Side chains at the interface of a nanobody and a DeoR/GntR regulator

The target was a DeoR/GntR family transcriptional regulator from Enterobacteriaceae, possibly a single domain of it: MADFRADYLVTSVGAIESDGALMEFDVNEANVVKTMMAHARNILLVADHTKYHASAAVEIGNVAQVTALFTDELPPAALKSRLQDSQIEIILPQEDA

The starting binder was a nanobody (VHH): QVQLVESGGGSVQAGGSLRLSCAASGSTSSILVIGWYRQAPGKQRELVAAIFFNGFTIYADFVKGRFTISRDNAKNTVYLQMNSLKPEDTAVYYCKAIAPKDDTRSRLESYWGQGTQVTVSS

Predicted structure:
Amino acid sequence: MADFRADYLVTSVGAIESDGALMEFDVNEANVVKTMMAHARNILLVADHTKYHASAAVEIGNVAQVTALFTDELPPAALKSRLQDSQIEIILPQEDA
Amino acid sequence: QVQLVESGGGSVQAGGSLRLSCAASGSTSSILVIGWYRQAPGKQRELVAAIFFNGFTIYADFVKGRFTISRDNAKNTVYLQMNSLKPEDTAVYYCKAIAPKDDTRSRLESYWGQGTQVTVSS
Repeated sequence: MADFRADYLVTSVGAIESDGALMEFDVNEANVVKTMMAHARNILLVADHTKYHASAAVEIGNVAQVTALFTDELPPAALKSRLQDSQIEIILPQEDA
Repeated sequence: QVQLVESGGGSVQAGGSLRLSCAASGSTSSILVIGWYRQAPGKQRELVAAIFFNGFTIYADFVKGRFTISRDNAKNTVYLQMNSLKPEDTAVYYCKAIAPKDDTRSRLESYWGQGTQVTVSS
């Protein structure tokens, strides 16, 4: 593999449940994302805080599949603990040494 | 190893424009995302904008369409075009790159530039 970037998928989701389930609103979009996630070695998930409180019906995967979460706020405590237990990096817009 | 050098900062009157540059060197083909952060005195560094290797971009809410992030892959350089500048945009602007630490567990590592000062006078 000559290019590390070929092993990475950048994607978003409609909602993230406290148990780590990744959700989408639209079945067609869900099928596309699910297929892409199945072929990616590493997943970079981009999701703002509205995704922690959104309601969507179609499950596409789990945060356990994610390499890093790029977000604007820390997830709610239960989800945060699950991400940390799975060694998923949480990348916030505010950084302090 | 990735090294980042910011340039393009300076002083400008409110309403003016500046273009920041972040030149990357080293293992640049492994960079997954490059972003701009800013830090005003007494505040935390905050994200301004970021661009992913696939072209996906994100912007902080306070940008409100005034700034544009872009990339020139041939020069390994990311730009931040800042228009309609306001005094509250005064800060040190830092470039940050995120790349894989190694090819094992997909751990990520962050690299920071030294920063460039932007000062907007009323």

The site on the target combined a largely hydrophobic strand surface (Tyr8, Val10, Leu44, Val46, Phe70, Ile91) with a rim that included helical Phe4 and Arg5, Glu89, and a loop carrying Pro93 and Glu95. The nanobody's CDR loops covered the hydrophobic surface, while its framework lay along the target's loop.

Nothing here was measured; all structures and binding effects are computational predictions. Numbering runs sequentially along each chain, without an antibody scheme. Every substitution was made in the nanobody, on the best design so far.

The first variant was Phe53Ile, in CDR2, where the phenylalanine lay against the target's Arg5, Tyr8 and Val10. It was predicted to bind far more weakly than the starting design. Isoleucine only grazed Val10, and CDR1 lost its contacts with the target's Phe4 and Arg5. A short, branched side chain probably could not span the surface that the flat ring had covered.

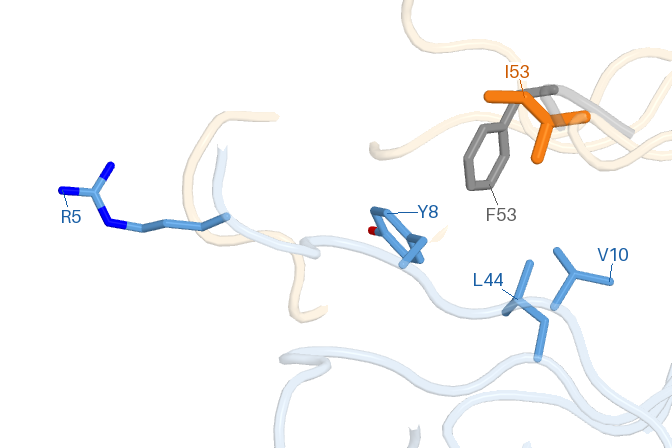
Phe53Ile near target Arg5, Tyr8, Val10 and Leu44, with the old side chain gray, the new one orange and target residues blue. Dashes in these pictures mark polar contacts in a single prediction; a bond that most other predictions lack is treated as absent in the text.

Asn54Asp in CDR2 was combined with Asp102Glu in CDR3. Asn54 touched the target's Val10, while Asp102 had no steady partner. The pair came out ahead in the prediction and was carried forward. Asp54 still touched Val10, Glu102 remained free, and the binder's Phe52 now reached the target's Leu44. Better seating of CDR2 may have helped, but neither substitution could be credited alone.

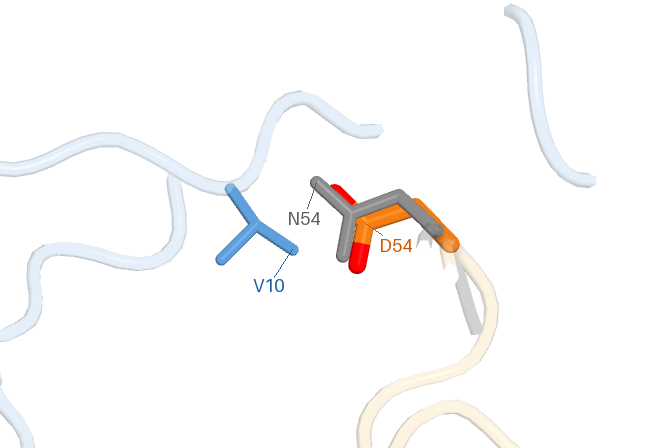
Asn54Asp beside target Val10.

Ser29His and Asp54Ala changed a CDR1 serine that by now had no stable contact and the aspartate next to the target's Val10. In terms of predicted binding, this was a step backward. His29 made a backbone hydrogen bond to the target's Arg5 and Ala54 still met Val10, but the binder's Leu108 left the target's Glu89. The contacts did not reveal which substitution was costly.

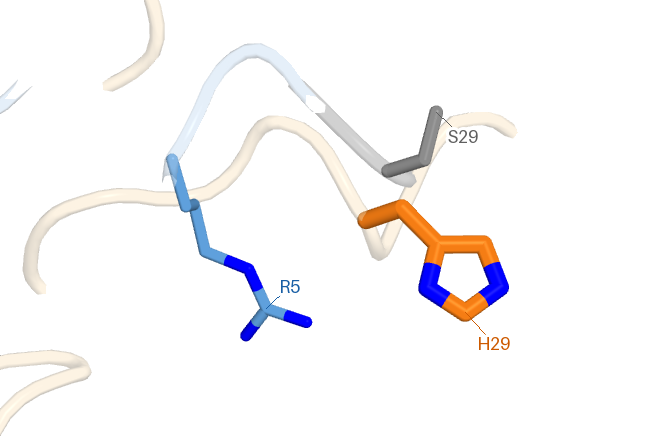
Ser29His beside target Arg5.

Ser29Asp was paired with Phe56Thr, which replaced a CDR2 ring resting on the target's Val10 and Val46. The computed effect on binding was favorable, and this became the best design so far. Asp29 formed a backbone hydrogen bond to the target's Arg5, while Thr56 kept only the Val10 contact. Giving up a hydrophobic contact need not hurt, perhaps because a smaller neighbor lets the rest of a loop settle.

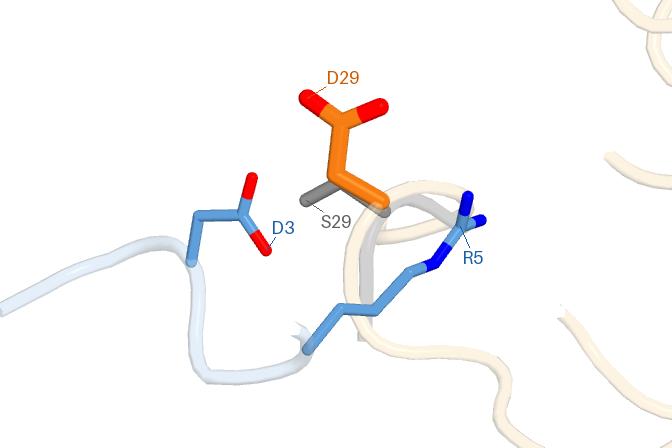
Ser29Asp with target Asp3 and Arg5.

Leu32Gly removed a CDR1 side chain that nestled against the target's Tyr8 and Leu44. Binding was expected to be far weaker than for the best design so far, and the model found no reliable placement for the nanobody. Glycine offers nothing to pack with and loosens the backbone, so a hydrophobic anchor had probably been lost.

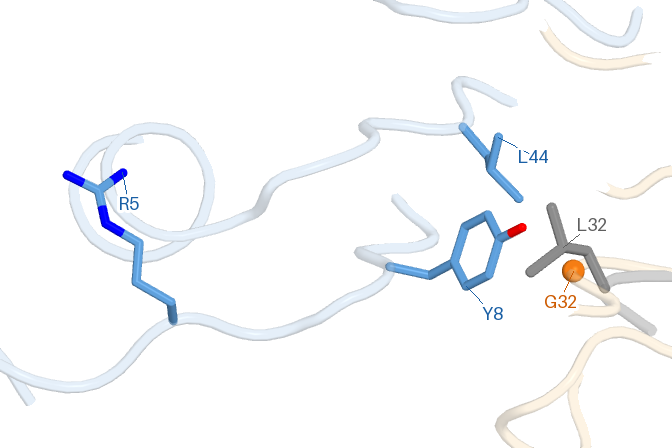
Leu32Gly with target Arg5, Tyr8 and Leu44.

Lys96Asn altered the base of CDR3, where the lysine formed a salt bridge with the target's Glu95. The prediction put this variant behind. Asn96 held no lasting contact, and the binder's Tyr37 shifted from the target's Glu95 to Pro93. Being shorter and neutral, asparagine presumably could not replace the charge pair.

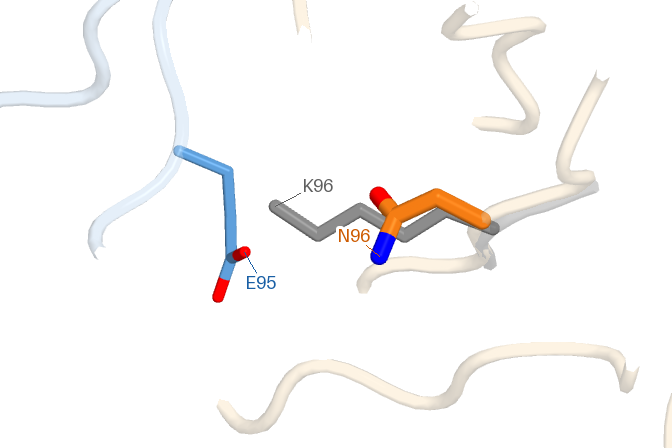
Lys96Asn beside target Glu95.

Arg107Lys exchanged a CDR3 residue that had no steady hold on the target. For modelled binding it was neither a gain nor a loss, and arginine stayed. Lysine found no partner either, as might be expected when one long, positive side chain replaces another away from the interface.

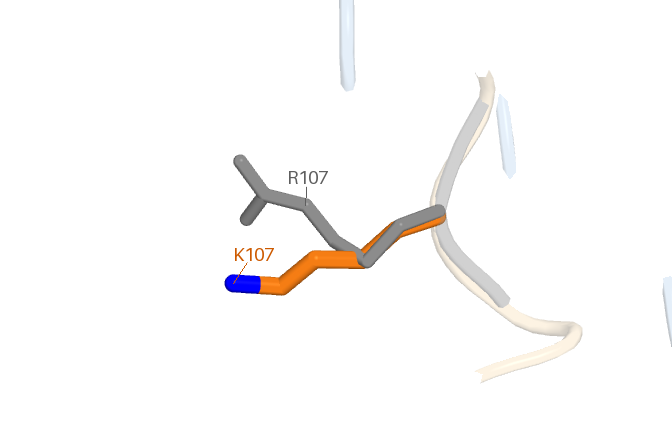
Arg107Lys, with no target residue close enough to draw.

Asp29Gln and Asp54Tyr replaced the residues that met the target's Arg5, through the backbone, and Val10, respectively. The predicted effect was strongly unfavorable, and no dependable arrangement of the complex emerged. Tyrosine may have been too bulky beside Val10, where only smaller residues had sat, although the glutamine could also have contributed.

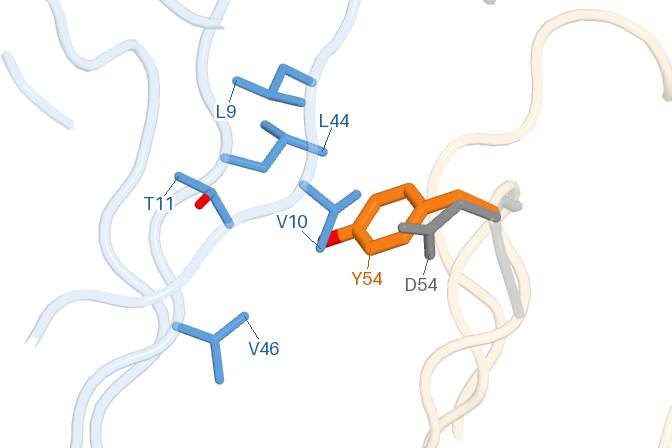
Asp54Tyr, laid onto the earlier design's pose, with target Leu9, Val10, Thr11, Leu44 and Val46.

Ser30Ala and Leu32Met both lay in CDR1, where Ser30 now had no regular partner and Leu32 contacted the target's Tyr8 and Leu44. Weaker binding was predicted. Ala30 touched the target's Phe4, and Met32 added Phe4 and Arg5 to the leucine's partners. However, the binder's Phe52 lost the target's Leu44, and its Leu108 lost Glu89. The longer methionine may have gained its reach by disturbing the packing nearby.

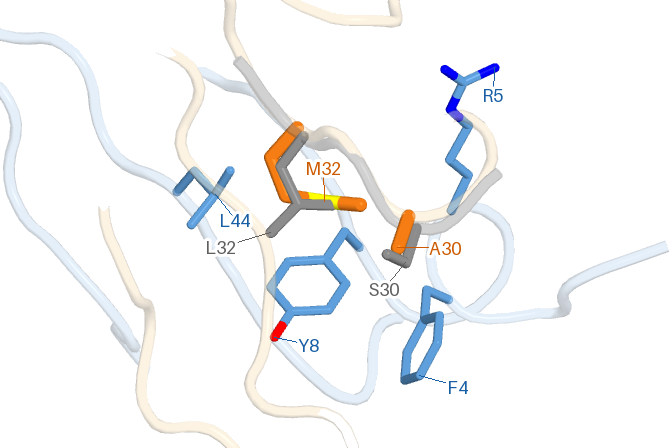
Leu32Met and Ser30Ala with target Phe4, Arg5, Tyr8 and Leu44.

Asp29Tyr and Leu32Ile changed the residue whose backbone bonded to the target's Arg5 and the leucine on Tyr8 and Leu44. This pair fell far behind in the prediction. Both positions kept their partners, and only the packing of the binder's Arg45 against the target's Glu95 disappeared. That hardly explained so large a drop; tyrosine's bulk or isoleucine's branching near the backbone might have been responsible.

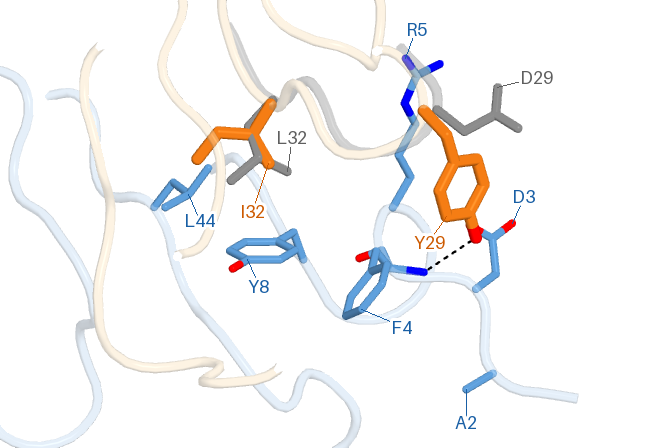
Leu32Ile and Asp29Tyr with target Ala2, Asp3, Phe4, Arg5, Tyr8 and Leu44.

Asp29Ser restored the original residue at the position bonded to the target's Arg5. Predicted binding neither improved nor declined, so aspartate was retained. Serine made the same backbone hydrogen bond, and the binder's Leu108 gained one to the target's Glu89. The negative charge thus seemed unnecessary, which pointed to Phe56Thr as the main source of the earlier joint gain.

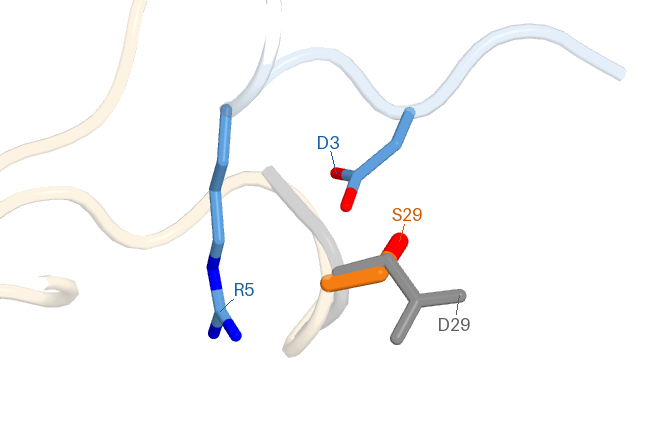
Asp29Ser with target Asp3 and Arg5.

Leu32Gln put a polar side chain of similar size in place of the leucine on the target's Tyr8 and Leu44. Its computed effect was very unfavorable. Glutamine kept Tyr8 but lost Leu44, and CDR3 contacts rearranged, with the binder's Pro100 leaving Tyr8. An amide is costly to bury without hydrogen-bond partners, so this spot apparently required hydrophobic character as well as volume.

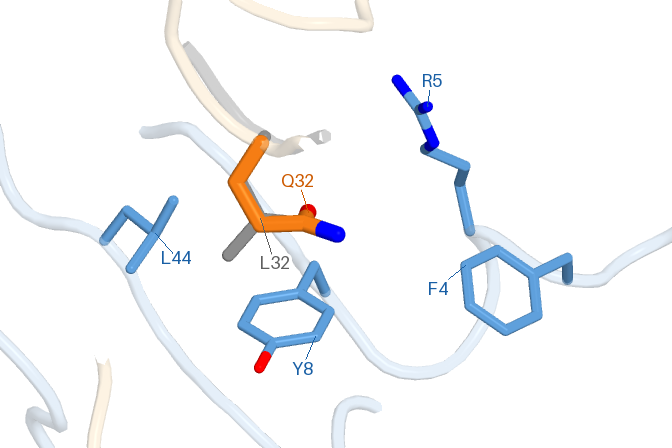
Leu32Gln with target Phe4, Arg5, Tyr8 and Leu44.

Lys96Leu placed a hydrophobic residue where lysine paired with the target's Glu95. The variant was expected to bind much more weakly, and it could not be positioned on the target with confidence. Like asparagine, leucine removed the positive charge, and it may have fared worse because it offered the carboxylate no polar partner at all.

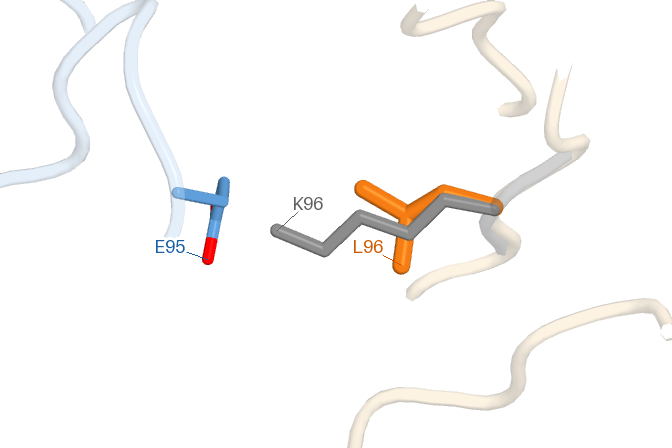
Lys96Leu, laid onto the earlier design's pose, beside target Glu95.

Ser106Asp and Leu108Thr were both in CDR3. The serine brushed the target's Asn42 and Thr67, and the leucine leaned on Glu89. The model placed this variant well behind, by a large margin. Asp106 remained only in light contact, Thr108 hydrogen-bonded to Glu89, and the binder's Arg45 stopped packing against the target's Glu95. New hydrogen bonds may not have repaid the lost leucine packing, or the added negative charge may have been unwelcome near an acidic rim.

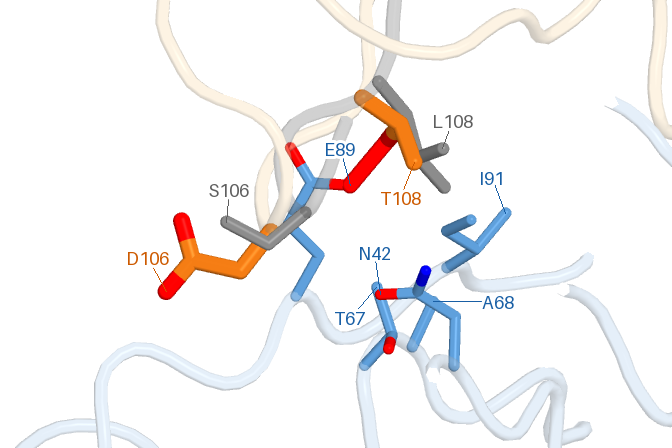
Leu108Thr and Ser106Asp with target Asn42, Thr67, Ala68, Glu89 and Ile91.

Leu32Met was next combined with Arg105Asn. Leu32 sat on the target's Tyr8 and Leu44, while Arg105 in CDR3 lay against Phe4 and made a backbone hydrogen bond to Tyr8. Together they were a large step backward in predicted binding. Asn105 kept the bond but lost Phe4. Methionine again spread to Phe4 and Arg5, and again the binder's Phe52 lost the target's Leu44. The repetition suggested that methionine disturbed the packing, with the shortened residue 105 possibly adding to the cost.

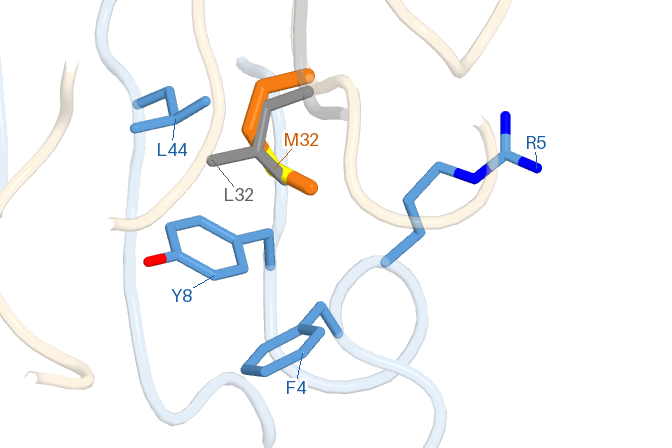
Leu32Met with target Phe4, Arg5, Tyr8 and Leu44.

Thr28Met and Phe53Trp changed a CDR1 residue that skimmed the target's Arg5 and the ring spanning Arg5, Tyr8 and Val10. The predicted effect was strongly unfavorable. Met28 stayed peripheral, while Trp53 retained only Arg5. Since both the smaller isoleucine and the larger tryptophan lost Tyr8, the surface seemed to suit phenylalanine's particular shape, though a cost from Met28 could not be excluded.

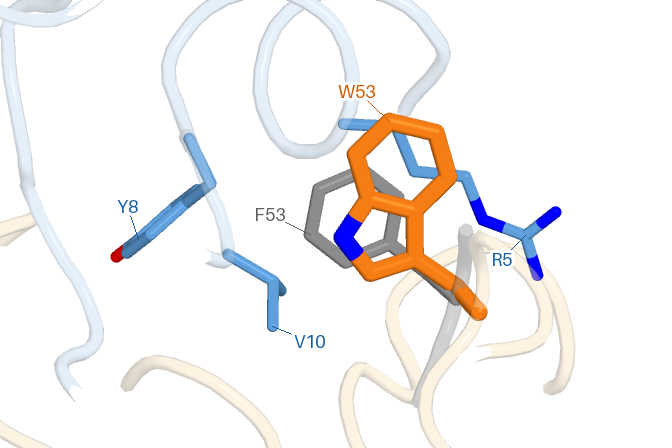
Phe53Trp with target Arg5, Tyr8 and Val10.

Glu109Pro replaced a CDR3 residue with no persistent target contact. Stronger binding was predicted, and this variant became the best design so far. Proline made no steady contact either, but the binder's Lys101 gained a backbone hydrogen bond to the target's Tyr8 and packed against Thr67, while its Arg107 reached Glu89. Proline restricts the backbone and may have held CDR3 in a useful shape. Removing a negative charge could also have eased the approach to Glu89.

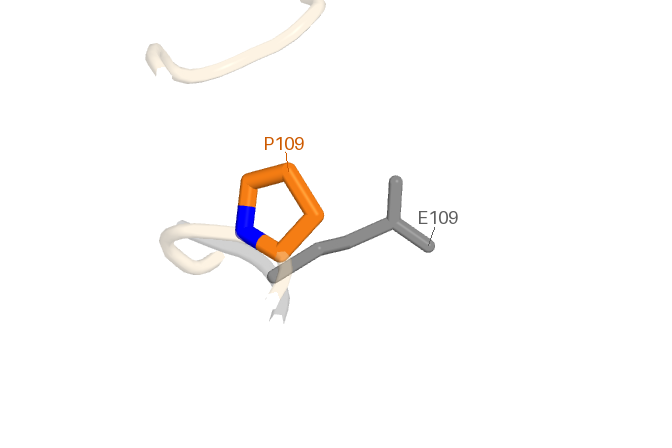
Glu109Pro, with no target residue close enough to draw.

Ser106Arg lengthened a CDR3 residue that, in the new best design, had no consistent partner. It came out level in the prediction and was not kept. Arginine reached the target's Gln87, while the binder's Gln44 stopped packing against the target's Gln94. One peripheral contact may simply have offset another.

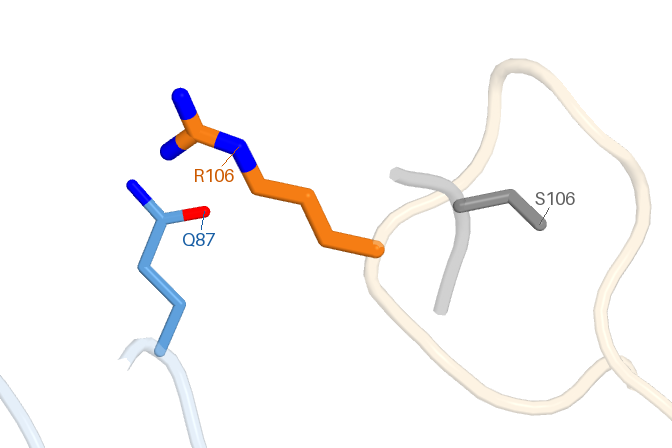
Ser106Arg beside target Gln87.

Thr57Ile in CDR2 accompanied Asp103Gly in CDR3, and neither old residue was steadily touching the target. For predicted binding, the pair was a setback. The new residues made no stable contacts. The binder's Ile58 gained the target's Val46, but the Lys101 and Arg107 contacts that had arrived with Pro109 were lost. Glycine may have loosened CDR3, although its effect was not separated from that of isoleucine.

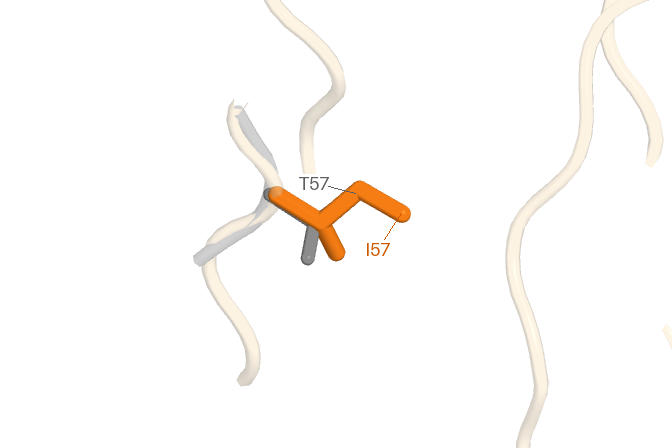
Thr57Ile, with no target residue close enough to draw.

The best design overall carried Ser29Asp, Asn54Asp, Phe56Thr, Asp102Glu and Glu109Pro. It was predicted to bind far better than the starting nanobody, with a confidently modelled interface.

Its sequence was: QVQLVESGGGSVQAGGSLRLSCAASGSTDSILVIGWYRQAPGKQRELVAAIFFDGTTIYADFVKGRFTISRDNAKNTVYLQMNSLKPEDTAVYYCKAIAPKEDTRSRLPSYWGQGTQVTVSS

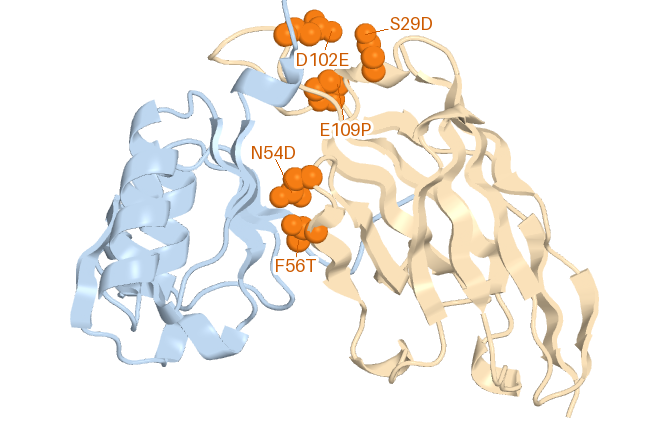
The final complex, with the target pale blue, the binder pale orange and the side chains that differ from the start as orange spheres.

The predictions favored a binder that fitted the target's hydrophobic strands closely, with leucine at 32 on Tyr8 and Leu44 and phenylalanine at 53 across Arg5, Tyr8 and Val10. The binder's Val33, Phe52 and Ile98 completed this patch, though they were never varied. Along the target's loop, the predictions favored a positive lysine at 96 facing Glu95, alongside backbone hydrogen bonds from framework Arg45 and Leu47.

Around that core, the predictions favored small polar residues at binder positions 29, 54 and 56, and proline at 109, with the binder's Lys101, Arg107 and Leu108 engaging the target's Tyr8, Thr67 and Glu89. They argued against glycine or a polar residue at 32, reshaping the side chain at 53, and removing the charge at 96. Paired substitutions suggested, less firmly, avoiding methionine or isoleucine at 32, bulk at 29 or 54, shorter residues at 105 or 108, and glycine at 103. Throughout, extra contacts were a poor guide to predicted binding when they came at the expense of the existing fit.